# Mutating a nanobody against a teleost SCP domain-containing protein

Target, an SCP domain-containing protein from Teleostei: MAGASFEQEFLDTHNAYRRKHGTPELTLSRDLCNSAQEWADHLVAINTMQHSNTNNGENLYYTWSSAPNTLTGKEAVDNWYSEMKDYNFSKPGFTSNTSHFTQVVWKESTEVGVGLGINGETVFVVGQYNPAGNMNMEGYFINNVLPEGGGEKNTSGSDTSSQPPRSEATCTVL

Starting nanobody, numbered sequentially: EVQLVESGGGLVQAGGSLRLSCVASGITLNSNPLAWYRQPPGNERDWVATIQNDRTRYADSVKGRFTVSRDNAKNTLYLQMNSLEPEDTATYYCWDMNHFIWGQGTLVTVSS

Every structure and outcome here was computed, and none was measured at the bench.

## Isoleucine 51 to tryptophan

Set against the starting design, this CDR2 mutant showed far superior predicted binding and became the reference. Either side chain only grazed target Trp64, so the benefit was probably indirect. Binder Arg55 and Arg57 gained salt bridges to target Glu121, and binder Gln52 hydrogen-bonded to the Trp64 backbone, while CDR1 let go of target Asn79 and Lys85.

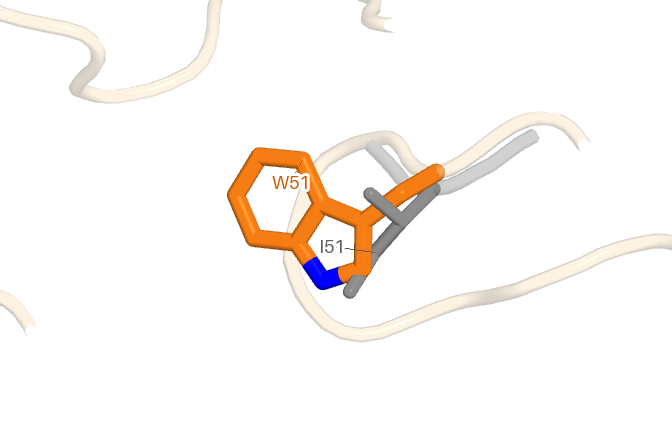
Isoleucine 51 (gray) to tryptophan (orange), with the old binder laid onto the new pose and no target residue (otherwise blue) near enough to draw. Here and below, any dashes link polar atoms that lie close in one sampled model; the text follows the consensus of the predictions, so the two can differ.

## Glycine 26 to phenylalanine, isoleucine 101 to valine

When these mutations entered the reference, predicted binding was greatly weakened. In CDR1, Phe26 kept the backbone hydrogen bond to target Asn97, but in CDR3 the shorter Val101 no longer reached target Ser96. Binder Arg57 also lost its salt bridge, and binder Trp95 came off target Met49. Either mutation could have been responsible, and neither was kept.

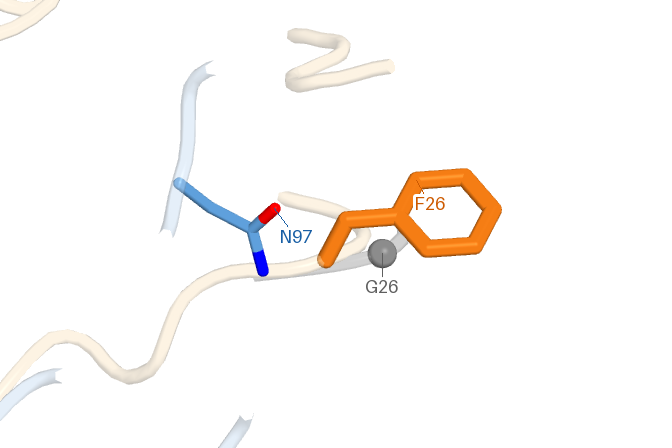
Glycine 26 to phenylalanine, beside target Asn97.

## Asparagine 32 to leucine

This CDR1 mutation rendered the binder far less potent in the prediction and was dropped. Asn32 had no stable contact in the reference, and the mutant could not be placed reliably, so the contacts offered no explanation.

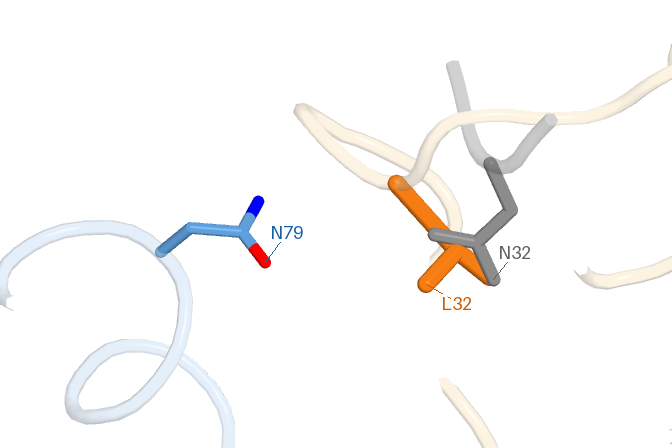
Asparagine 32 to leucine, with target Asn79.

## Arginine 55 to leucine

With this CDR2 mutant, binding was expected to fall far below the reference. Arg55 had rested against target Trp64 and paired with target Glu121. Leucine, shorter and uncharged, hardly reached the ring and could not form a salt bridge, which plausibly explained the loss. Arginine stayed.

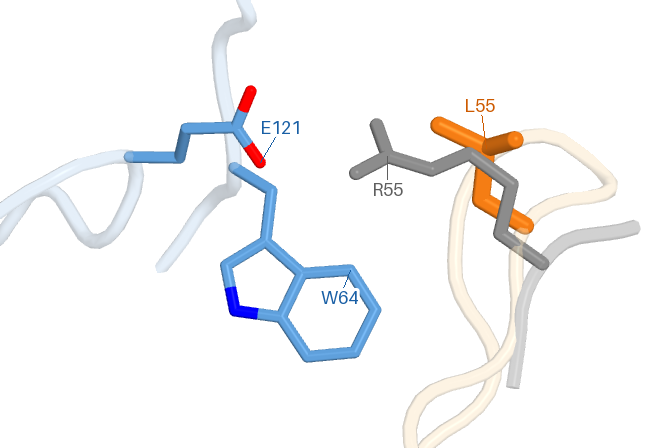
Arginine 55 to leucine, with target Trp64 and Glu121.

## Asparagine 32 to leucine, phenylalanine 100 to leucine

What followed from this pair was enhanced predicted binding, and a new reference. Position 32 still made no lasting contact. In CDR3, Leu100 kept phenylalanine's packing against target Met49, Gln50 and His51 but gave up Leu60. Since Leu32 alone had done badly, Leu100 apparently made the difference in that background, though the contacts did not show how.

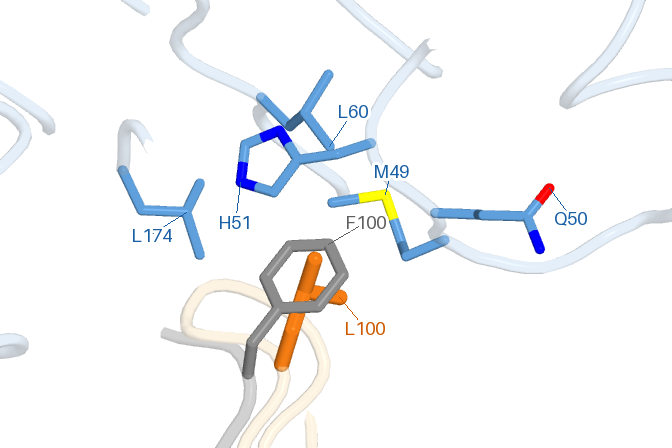
Phenylalanine 100 to leucine, with target Met49, Gln50, His51 and Leu60.

## Serine 31 to asparagine

This mutation was flagged as making little difference to predicted affinity, and serine stayed. Neither side chain held a contact with the target from this CDR1 position.

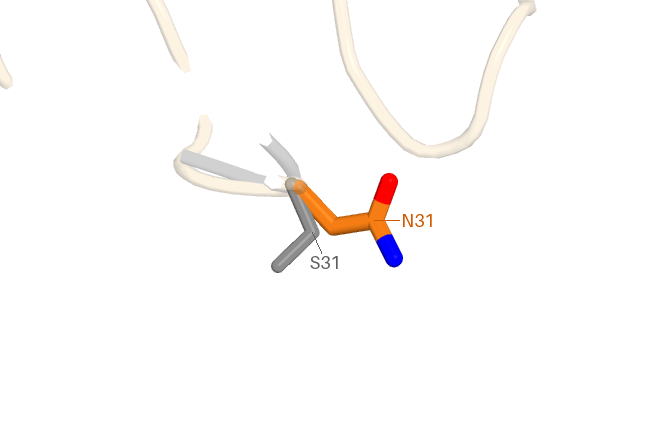
Serine 31 to asparagine, with no target residue near enough to draw.

## Methionine 97 to isoleucine

Compared with the reference, this mutant's modelled binding was superior, and it was carried forward. Both side chains lay against target Met49 and Tyr62. Nearby, binder Asn98 gained packing against Tyr62, and binder Ile101 against target Ser96. The stiffer, branched isoleucine may have helped seat CDR3.

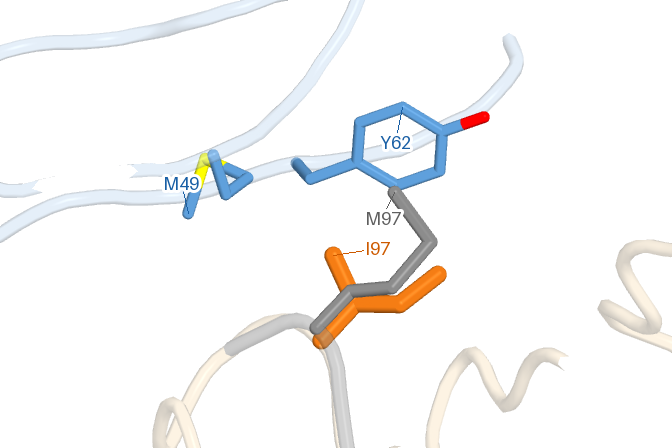
Methionine 97 to isoleucine, with target Met49 and Tyr62.

## Serine 31 to asparagine, on the Ile97 background

Introduced into the updated reference, this mutation left predicted binding essentially unchanged and was not kept. Position 31 remained unengaged, and new packing between binder His99 and target His100 brought no evident benefit.

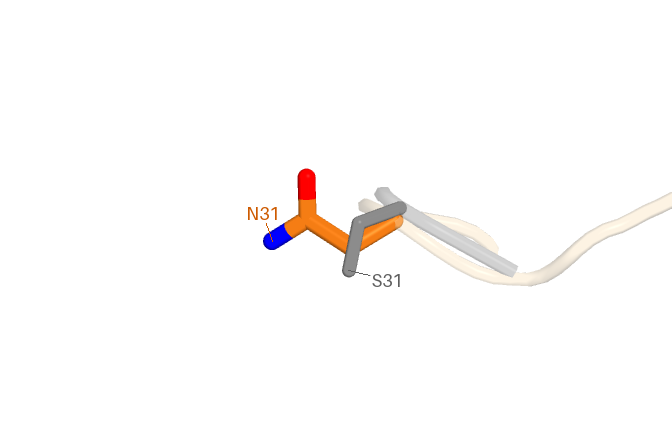
Serine 31 to asparagine, with no target residue in drawing range.

## Arginine 57 to tyrosine

This CDR2 mutation was predicted to make the binder much less potent and was discarded. Arg57 had leaned on target Trp64, formed a salt bridge with Glu121 and hydrogen-bonded to Thr122. Tyrosine lacks the positive charge that suits this patch, a likely cause, although the mutant's placement was too uncertain to tell.

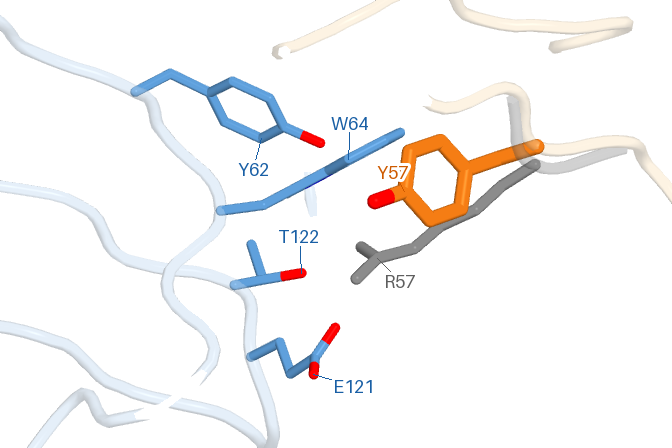
Arginine 57 to tyrosine, laid onto the earlier pose, with target Tyr62, Trp64, Glu121 and Thr122.

## Asparagine 53 to aspartate

Binding was expected to decrease with this CDR2 mutant, so the reference stood. Neither residue engaged the target steadily, and binder Thr50 even gained packing against target Tyr62, leaving the decline unexplained.

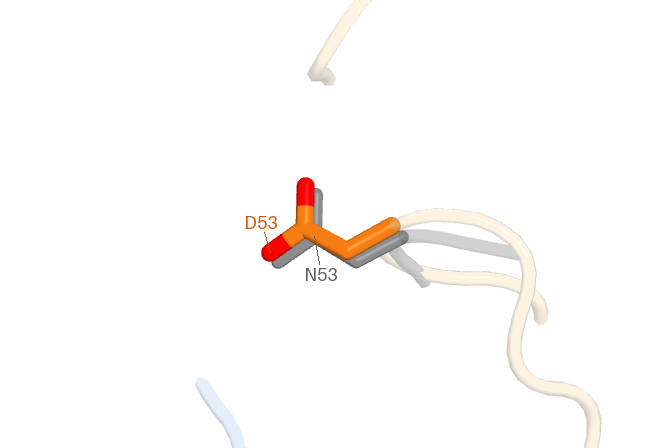
Asparagine 53 to aspartate, with no target residue close enough to show.

## Threonine 28 to serine, tryptophan 51 to isoleucine, asparagine 53 to aspartate

The computed result of these mutations was enhanced binding, and the mutant became the reference. Positions 28 and 53 had no persistent contacts before or after, and position 51 still only brushed target Trp64. The contacts did not explain the gain, and no single mutation could claim it. Background evidently mattered: Asp53 had been unfavorable alone, and the once helpful Trp51 was now dispensable.

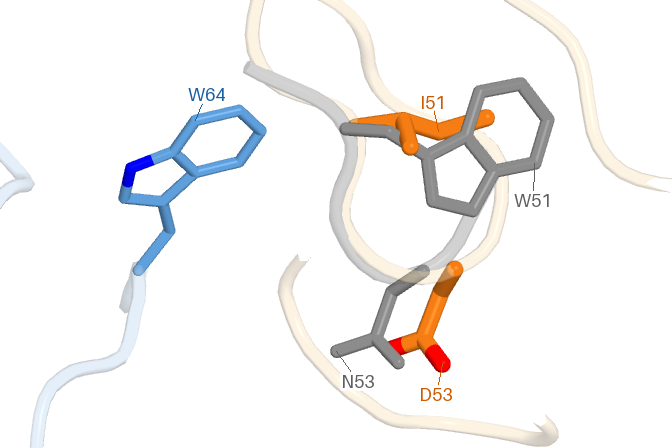
Tryptophan 51 to isoleucine and asparagine 53 to aspartate, with target Trp64.

## Glycine 26 to arginine, asparagine 98 to valine, leucine 100 to phenylalanine

This mutant was flagged for a large predicted affinity loss and set aside. In the reference, Gly26 bonded through its backbone to target Asn97, and Leu100 touched target Met49 and His51. Asn98 nestled against target Tyr61 and Tyr62, with backbone-mediated hydrogen bonds to Tyr62 and His100. Valine may have disrupted that network, but without a trustworthy pose or single mutants, the cause stayed open.

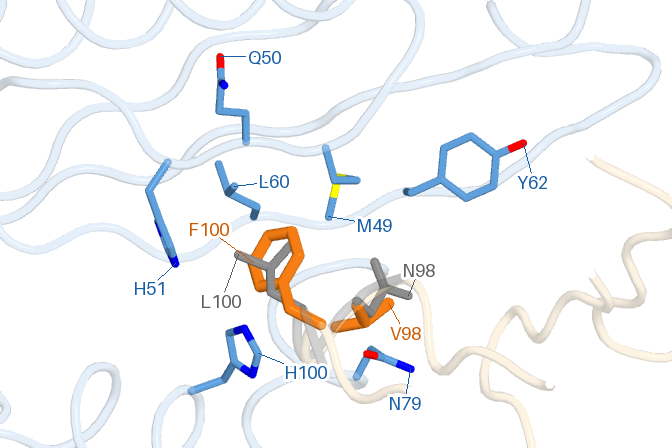
Leucine 100 to phenylalanine and asparagine 98 to valine, with target residues including Met49, His51, Tyr62 and His100.

## Glycine 26 to serine, threonine 50 to glycine, arginine 55 to leucine

Set against the reference, this mutant had far inferior predicted binding and was not kept. Ser26 preserved the backbone bond to target Asn97. Gly50 lost most of threonine's contact with target Trp64, while Leu55 still met that ring but lost the salt bridge to Glu121. Binder Gln52, Arg57 and Trp95 also shed contacts. The loss echoed the earlier Leu55 mutant, although the other mutations may have contributed.

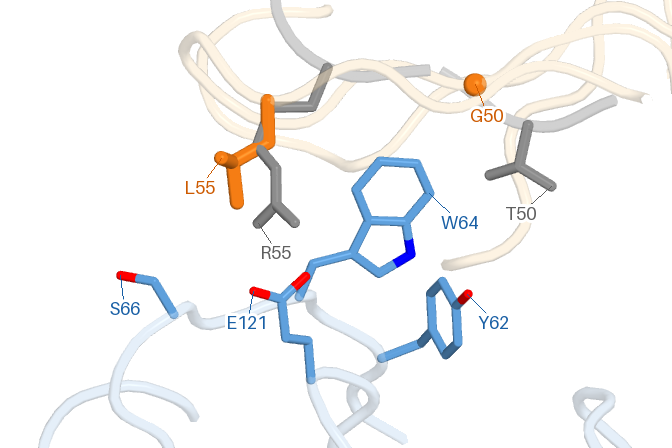
Arginine 55 to leucine and threonine 50 to glycine, with target Tyr62, Trp64, Ser66 and Glu121.

## Tryptophan 95 to methionine, isoleucine 97 to leucine

When this CDR3 pair was introduced, modelled binding weakened, and the reference held. Both positions still touched target Met49, and Leu97 retained target Tyr62. Binder Tyr37 and Leu100 even added packing against target Thr48 and Leu60, respectively. Side-chain shape may have mattered, but the contacts alone did not account for the loss.

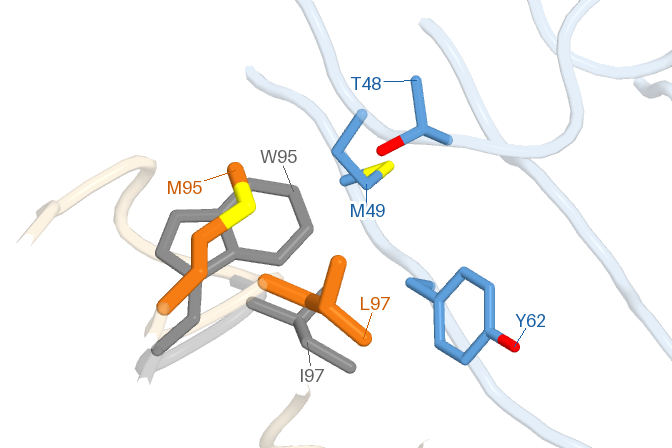
Isoleucine 97 to leucine and tryptophan 95 to methionine, with target Thr48, Met49 and Tyr62.

## Glycine 26 to aspartate, threonine 50 to serine, asparagine 98 to tyrosine

Together these were predicted to render the binder far less potent, and none was kept. Asp26 lost the backbone bond to target Asn97, while Ser50 stayed against target Trp64. The bulky Tyr98 still met target Tyr61 and His100 but left Tyr62, bonding instead to the backbone of Asn79 and Trp80. These new bonds apparently did not make up for what was lost.

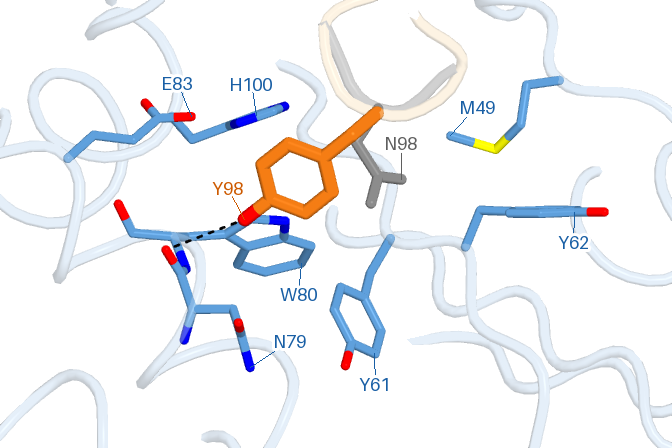
Asparagine 98 to tyrosine, with target residues including Tyr61, Tyr62, Asn79, Trp80 and His100.

## Isoleucine 97 to threonine

With this mutant, binding was expected to drop sharply relative to the reference. Thr97 still touched target Met49 and Tyr62, but binder Trp95 lost its hold on Met49. Threonine is branched like isoleucine but smaller and polar, probably a poor match for this hydrophobic patch. Isoleucine stayed.

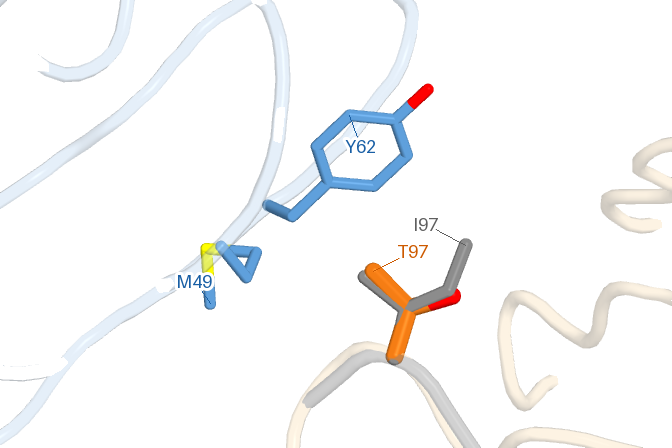
Isoleucine 97 to threonine, with target Met49 and Tyr62.

## What the predictions favored

The best design carried Ser28, Leu32, Asp53, Ile97 and Leu100, with position 51 back to isoleucine, and was predicted to bind far better than the start, with a confidently modelled interface.

Final sequence: EVQLVESGGGLVQAGGSLRLSCVASGISLNSLPLAWYRQPPGNERDWVATIQDDRTRYADSVKGRFTVSRDNAKNTLYLQMNSLEPEDTATYYCWDINHLIWGQGTLVTVSS

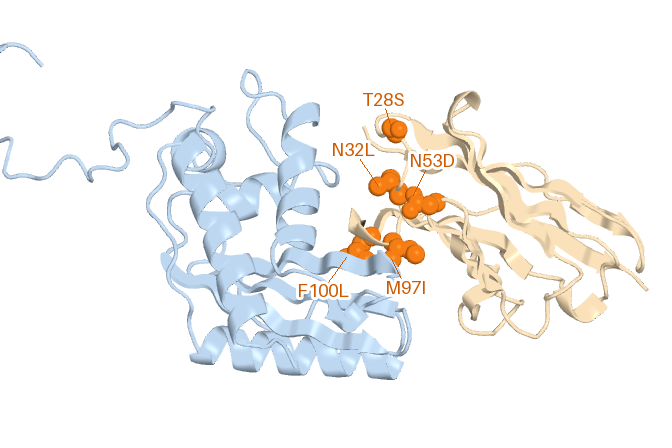
The final complex, with the target pale blue, the binder pale orange and side chains that differ from the start as orange spheres.

In CDR2, the predictions favored arginines at 55 and 57, long enough to lie against target Trp64 and charged to pair with Glu121, supported by binder Thr50 and Gln52. In CDR3, they favored hydrophobic Trp95, Ile97 and Leu100 around target Met49, a compact, polar Asn98 at target Tyr62, and Ile101 against target Ser96. Binder Gly26 supplied a backbone bond to target Asn97.

They disfavored replacing either arginine with an uncharged residue, or putting polar threonine at 97. Mutations at 26, 50, 95, 98 and 101 also fared poorly, though they were only tried in combinations. Positions with little direct contact, such as 32, 51 and 53, gave background-dependent results and would need rechecking in any new design.